Substitutions in a minibinder against a Bacteroidota response regulatory domain-containing protein

Target sequence: MNVSNQYPTNVLIAEDDDEDYLIFSLAIEELSFKVILSRAENGDILFKLLDEKNPDIVFLDLLMPCKDGRQCLREIRSNRKYDSIPIIVYTSLSDLQNIEFCYREGSNLYAIKPHTLLELKTILEKIFSIDWKKVLYFPPRSMFVLNPQ

Starting binder, 92 residues: MSFEERTFAELLSDPHLAALVLEGAEIVDRAGGELSFEEFKRRLEASERYRRFLESGGDISEVQALRMYRAFRDNPELREEVIAFVRRRFAQ

The target site has a largely hydrophobic loop, Val135 to Pro140, with charged residues nearby, including Arg77, Arg80, Asp83, Arg104, Lys134 and Arg141. All structures and binding effects here are computed, not measured. Each step modifies the baseline, the best design so far.

The first step is p.Leu17Val/p.Gln64Arg/p.Arg67Lys/p.Phe72Tyr. On the target, the original residues respectively contact Phe138 and Pro140; Tyr103 and Phe138; Arg77, Asp83 and Tyr137; and Leu136. The variant is a poorer predicted binder. Binder Arg64 adds hydrogen bonds, but Val17 loses target Phe138 and Lys67 loses the bond to target Asp83. These losses may outweigh the gain, though no substitution can be blamed alone.

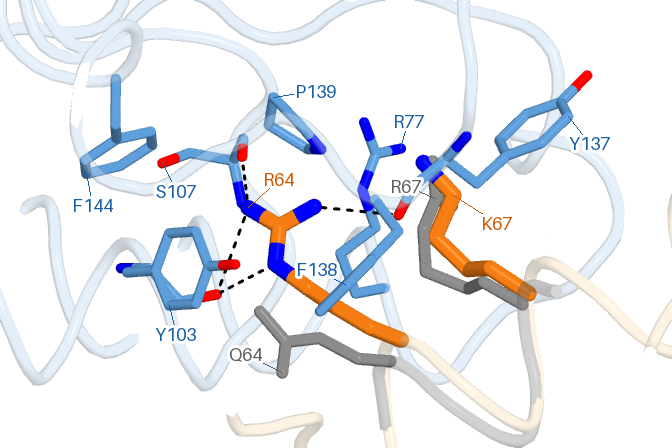
p.Gln64Arg/p.Arg67Lys near target Arg77, Tyr103 and Tyr137, with old side chains gray, new ones orange and target residues blue. These views use one predicted model apiece and draw its polar contacts as dashes; the discussion ignores those that don't recur across predictions.

Next, p.Phe72Leu replaces a ring in helix 5 that rests against target Leu136. Predicted binding is about the same, and the baseline stays. The leucine makes no lasting contact, suggesting that the ring contributes little here.

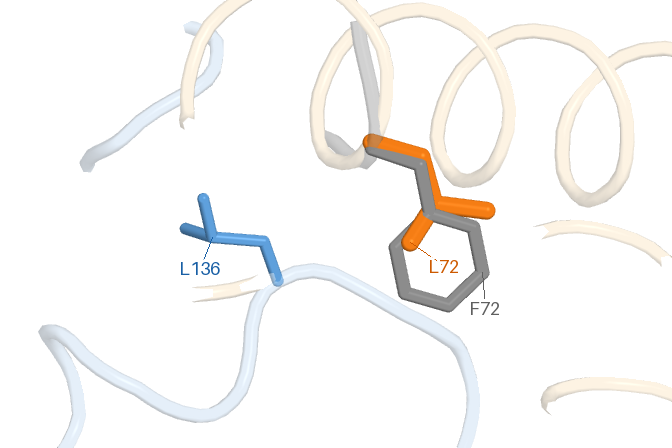
p.Phe72Leu beside target Leu136.

In the same helix, p.Arg67Asp reverses the charge of a residue that lies against target Arg77 and Tyr137 and hydrogen-bonds to the Asp83 backbone. The result is far inferior by the score. It cannot be placed reliably, but aspartate probably lacks the necessary reach and may repel target Asp83.

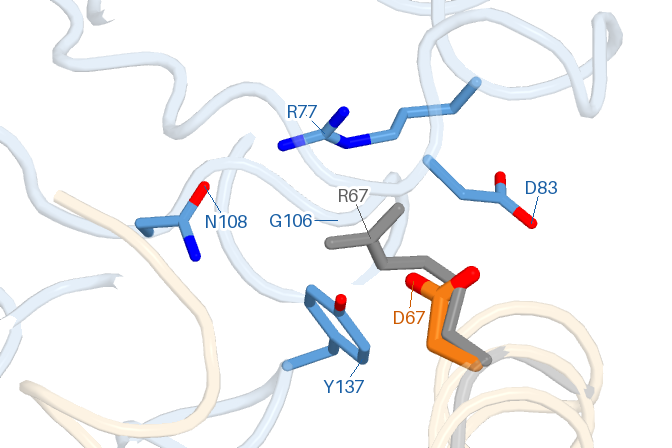
p.Arg67Asp laid onto the earlier pose, with target Arg77, Asp83 and Tyr137.

In helix 1, p.Phe3Arg replaces a ring touching target Asp131. This is a better predicted binder and becomes the baseline. The arginine hydrogen-bonds to the target backbone at Gln6, Phe128 and Ile130, which a phenylalanine side chain cannot do. That plausibly offsets the loss of contact between binder Arg67 and Ala71 and target Tyr137.

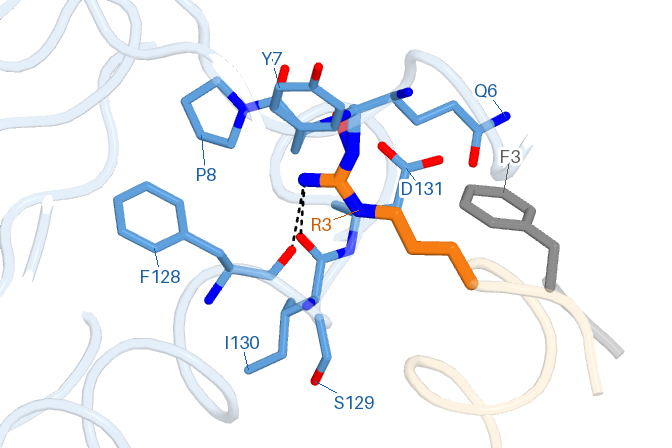
p.Phe3Arg near target Gln6, Phe128 and Ile130, with the old binder laid onto the new pose.

The substitution p.Ser61Trp alters a loop serine that touches target Arg104 and hydrogen-bonds to its backbone. A far poorer predicted binder results, with no dependable bound arrangement. Tryptophan lacks the hydroxyl and is probably too bulky for so close an approach.

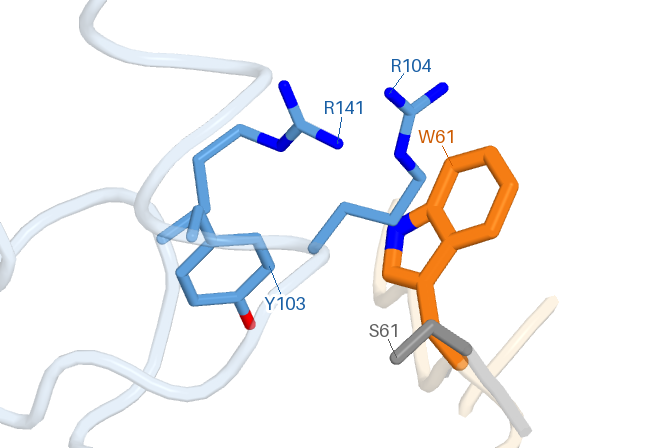
p.Ser61Trp with target Tyr103, Arg104 and Arg141.

The next step combines p.Arg3Leu/p.Glu4Gln/p.Phe8Leu/p.Leu17Tyr. Binder Arg3 bonds to the target backbone, Glu4 has no persistent partner, Phe8 grazes target Lys134 and Tyr137, and Leu17 meets target Phe138 and Pro140. The combination is superior by the score and is carried forward. Leu3 gives up the arginine's bonds, but Gln4 bonds to target Asp131 and Lys134, Leu8 meets target Val135, and Tyr17 bonds to the backbone of target Phe138. A closer fit along this loop may explain the gain, which belongs to the group.

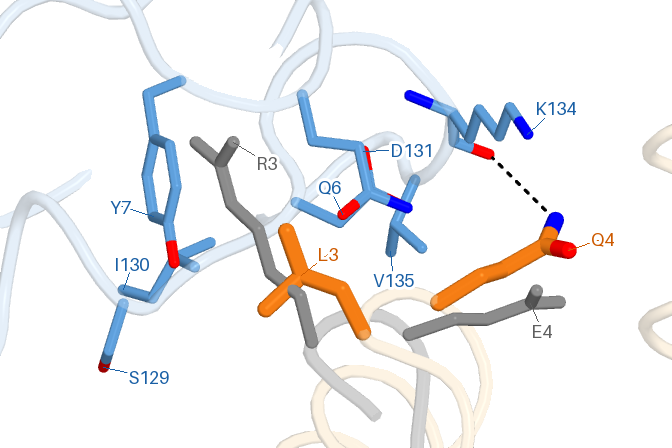
p.Arg3Leu/p.Glu4Gln with target Gln6, Asp131 and Lys134.

With p.Asp59Phe, the change falls on a loop residue that sits near target Glu100, forms a salt bridge with Arg141 and bonds through its own backbone to Tyr103. By the score, the variant is far inferior. The ring leans on target Tyr103 and Arg104, apparently a poor exchange for those polar interactions.

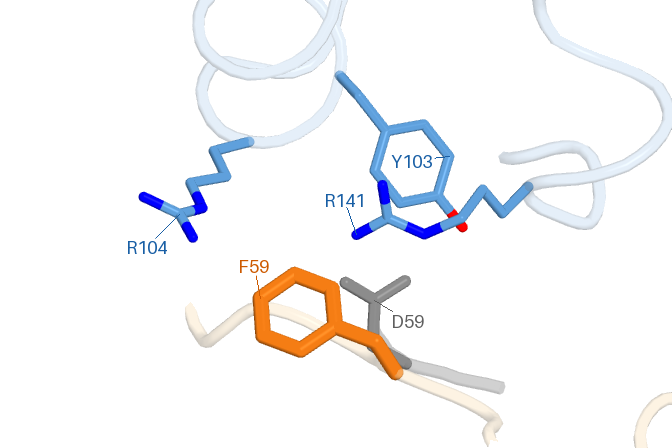
p.Asp59Phe among target Tyr103, Arg104 and Arg141.

At the same position, p.Asp59Gly removes the side chain that pairs with target Arg141. This is a much poorer predicted binder, and its placement is uncertain. Since both a large replacement and a tiny one suffer, the missing carboxylate is a likelier cause than size.

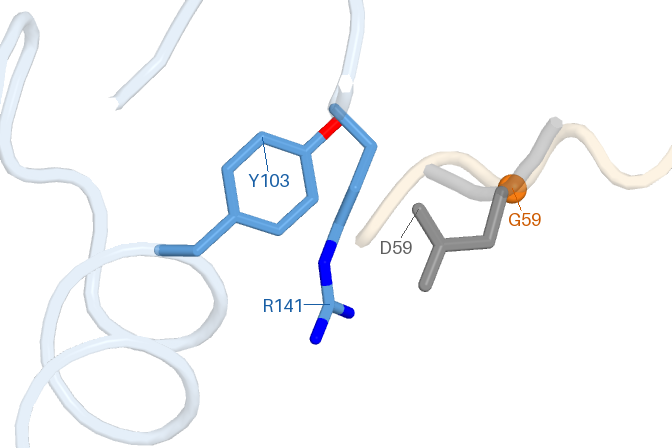
p.Asp59Gly with target Tyr103 and Arg141.

Then comes p.Thr7His/p.Asp59Gln/p.Gln64Val/p.Ala71Phe. The original residues' target partners include Asp131, Arg141, Tyr103 and Leu136, respectively. The set proves far inferior by the score. Binder His7 bonds to target Ser129 instead of Asp131, Val64 shifts to target Phe138, and Phe71 adds target Val135. Gln59 bonds to target Glu100, but salt bridges from binder positions 59 and 74 vanish. Their loss may contribute, though the effects cannot be separated.

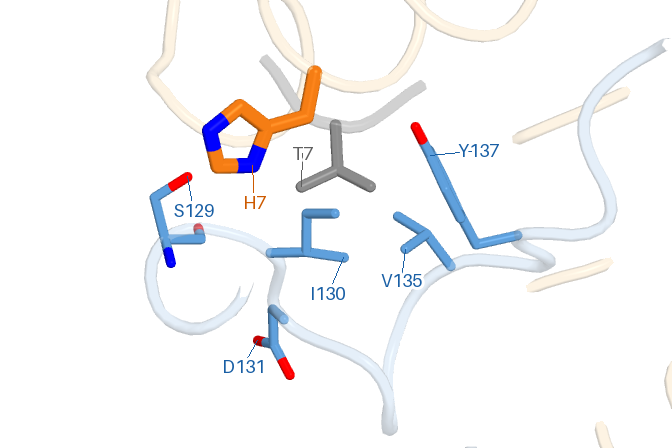
p.Thr7His near target Ser129, Ile130 and Asp131.

In helix 6, p.Glu80Gln neutralizes a residue with no regular target contact. The two designs are about level by the score, so the baseline is kept. Glutamine finds no partner either, which probably explains the indifference.

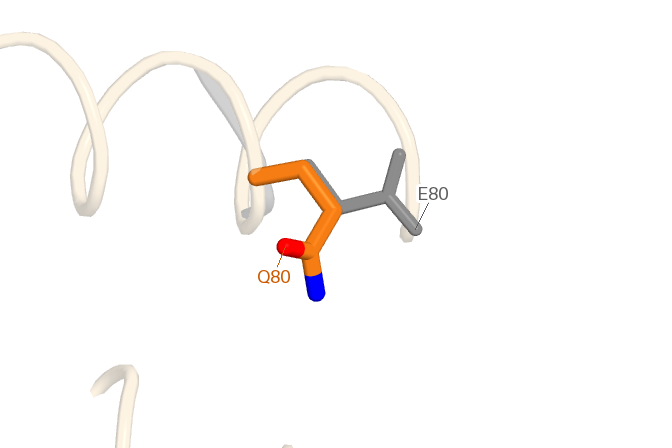
p.Glu80Gln, with no target residue close enough to draw.

Back in helix 1, p.Gln4Ser shortens a residue that hydrogen-bonds to target Asp131 and Lys134. The variant is a far better predicted binder and becomes the baseline. Serine only brushes those residues, so its own contacts do not explain the gain. Elsewhere, binder Leu3, Leu8 and Arg67 gain contact with target Ser129, Lys134 and Tyr137, respectively. A smaller side chain may let the surfaces settle together.

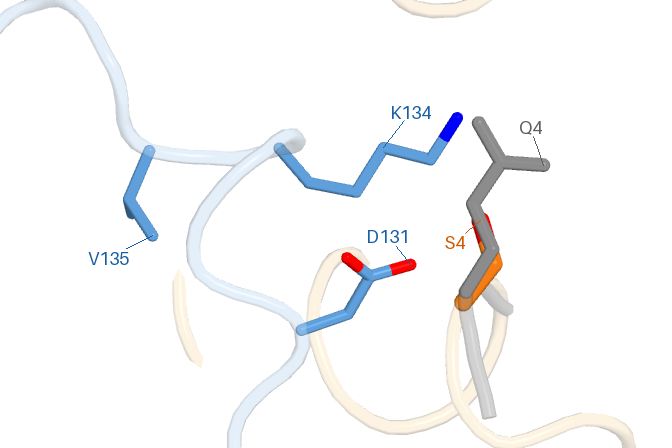
p.Gln4Ser beside target Asp131, Lys134 and Val135.

The following step, p.Leu78Phe, enlarges a helix 6 residue lying against target Lys134. It gives a far poorer predicted binder. The ring also reaches target Val135 and Leu136, but binder Leu11 and Val21 lose target Tyr137, and binder Arg67 loses its bond to the Leu136 backbone. The extra bulk seems to displace more useful contacts.

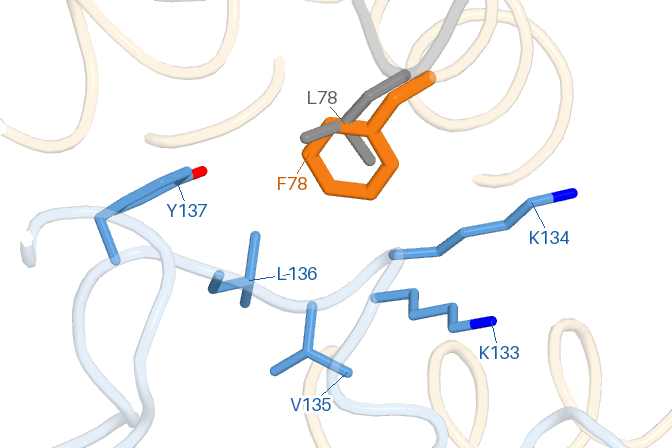
p.Leu78Phe with target Lys134, Val135, Leu136 and Tyr137.

In p.Thr7Asp/p.Ile60Phe/p.Val63Thr/p.Arg89Leu, the first three original residues touch target Asp131, Phe138 and Glu105, respectively, while Arg89 has no stable partner. This variant is far inferior by the score. Binder Asp7 keeps a hydrogen bond but loses its packing against target Asp131, and Phe60 leaves target Phe138. Contacts at binder positions 63 and 89 are unchanged. Repulsion between the aspartates and lost hydrophobic contact are both possible causes.

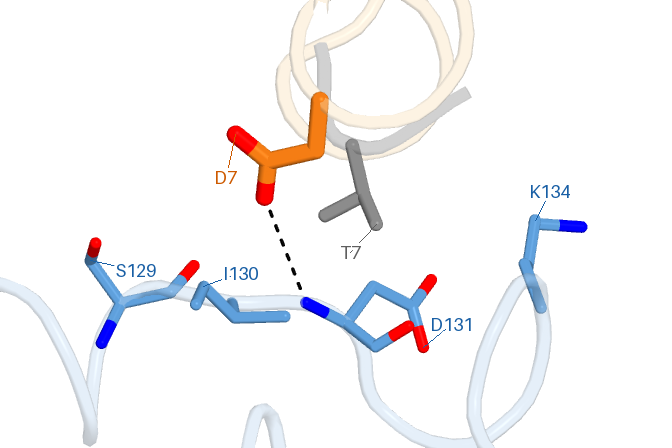
p.Thr7Asp near target Ser129, Asp131 and Lys134.

The substitution p.Leu8Arg puts a charge where leucine touches target Lys134. The outcome is a poorer predicted binder. The arginine sits close to that lysine and probably repels it. Binder Leu11 and Arg67 also lose target Tyr137, and new contacts with target Phe138 apparently do not compensate.

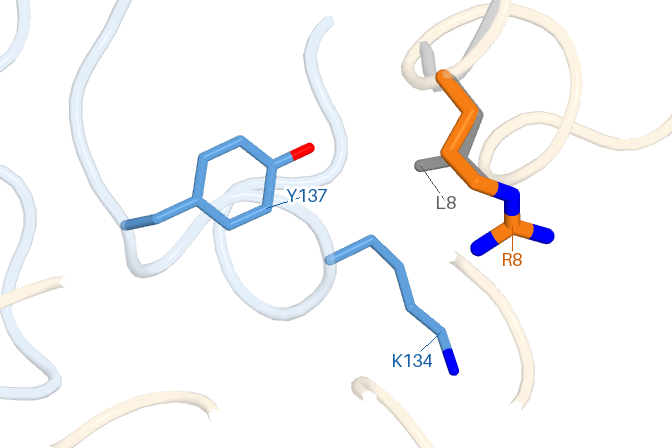
p.Leu8Arg with target Lys134 and Tyr137.

In a binder loop, p.Asn75Tyr replaces a residue that only skims target Leu136. The score rates it far inferior to the baseline. Tyrosine makes fuller contact with that leucine, so the contacts leave the decline unexplained.

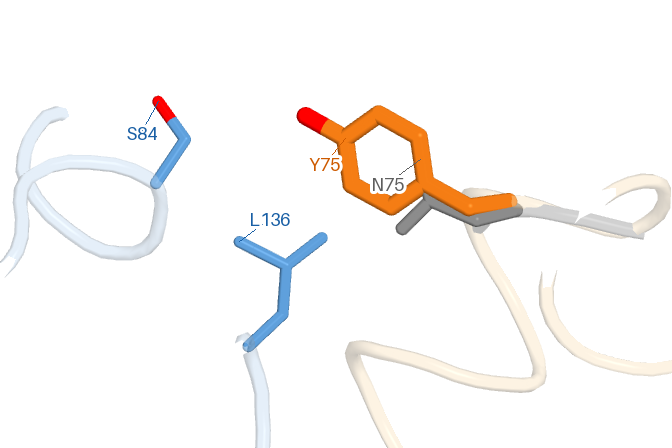
p.Asn75Tyr near target Ser84 and Leu136.

The best design overall comes from the p.Gln4Ser step. It differs from the start by p.Phe3Leu/p.Glu4Ser/p.Phe8Leu/p.Leu17Tyr and is a far better predicted binder, with a confidently modelled interface.

Its sequence: MSLSERTLAELLSDPHYAALVLEGAEIVDRAGGELSFEEFKRRLEASERYRRFLESGGDISEVQALRMYRAFRDNPELREEVIAFVRRRFAQ

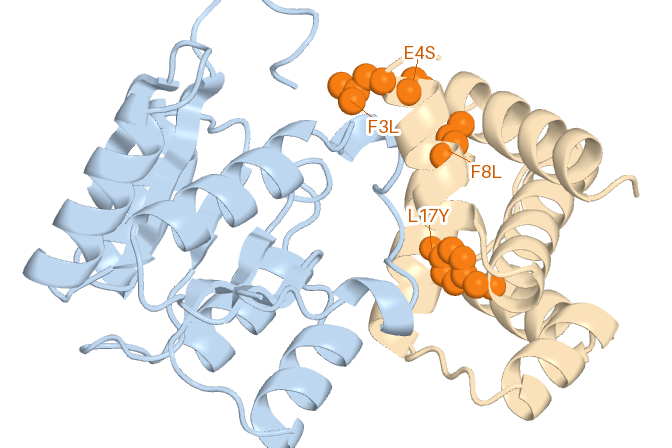
The final complex, with the target pale blue, the binder pale orange and side chains that differ from the start as orange spheres.

Against this target, the predictions favor a binder with well-placed polar anchors. These are an acidic Asp59 for target Arg104 and Arg141, a small hydrogen-bonding Ser61 at the Arg104 backbone, and a long, basic Arg67 reaching target Asp83 and Tyr137. They also favor a small residue at binder position 4 and leucines at positions 8 and 78, against target Lys134. Binder Leu3 and Thr7 by target Asp131, and Tyr17, Ile60 and Gln64 around target Phe138, belong to the preferred interface, though their support comes only from combined substitutions.

The predictions disfavor removing the charge at binder position 59, reversing it at 67, adding a positive charge at 8, or placing aromatic bulk at 61, 75 or 78, even where a larger side chain touches more of the target.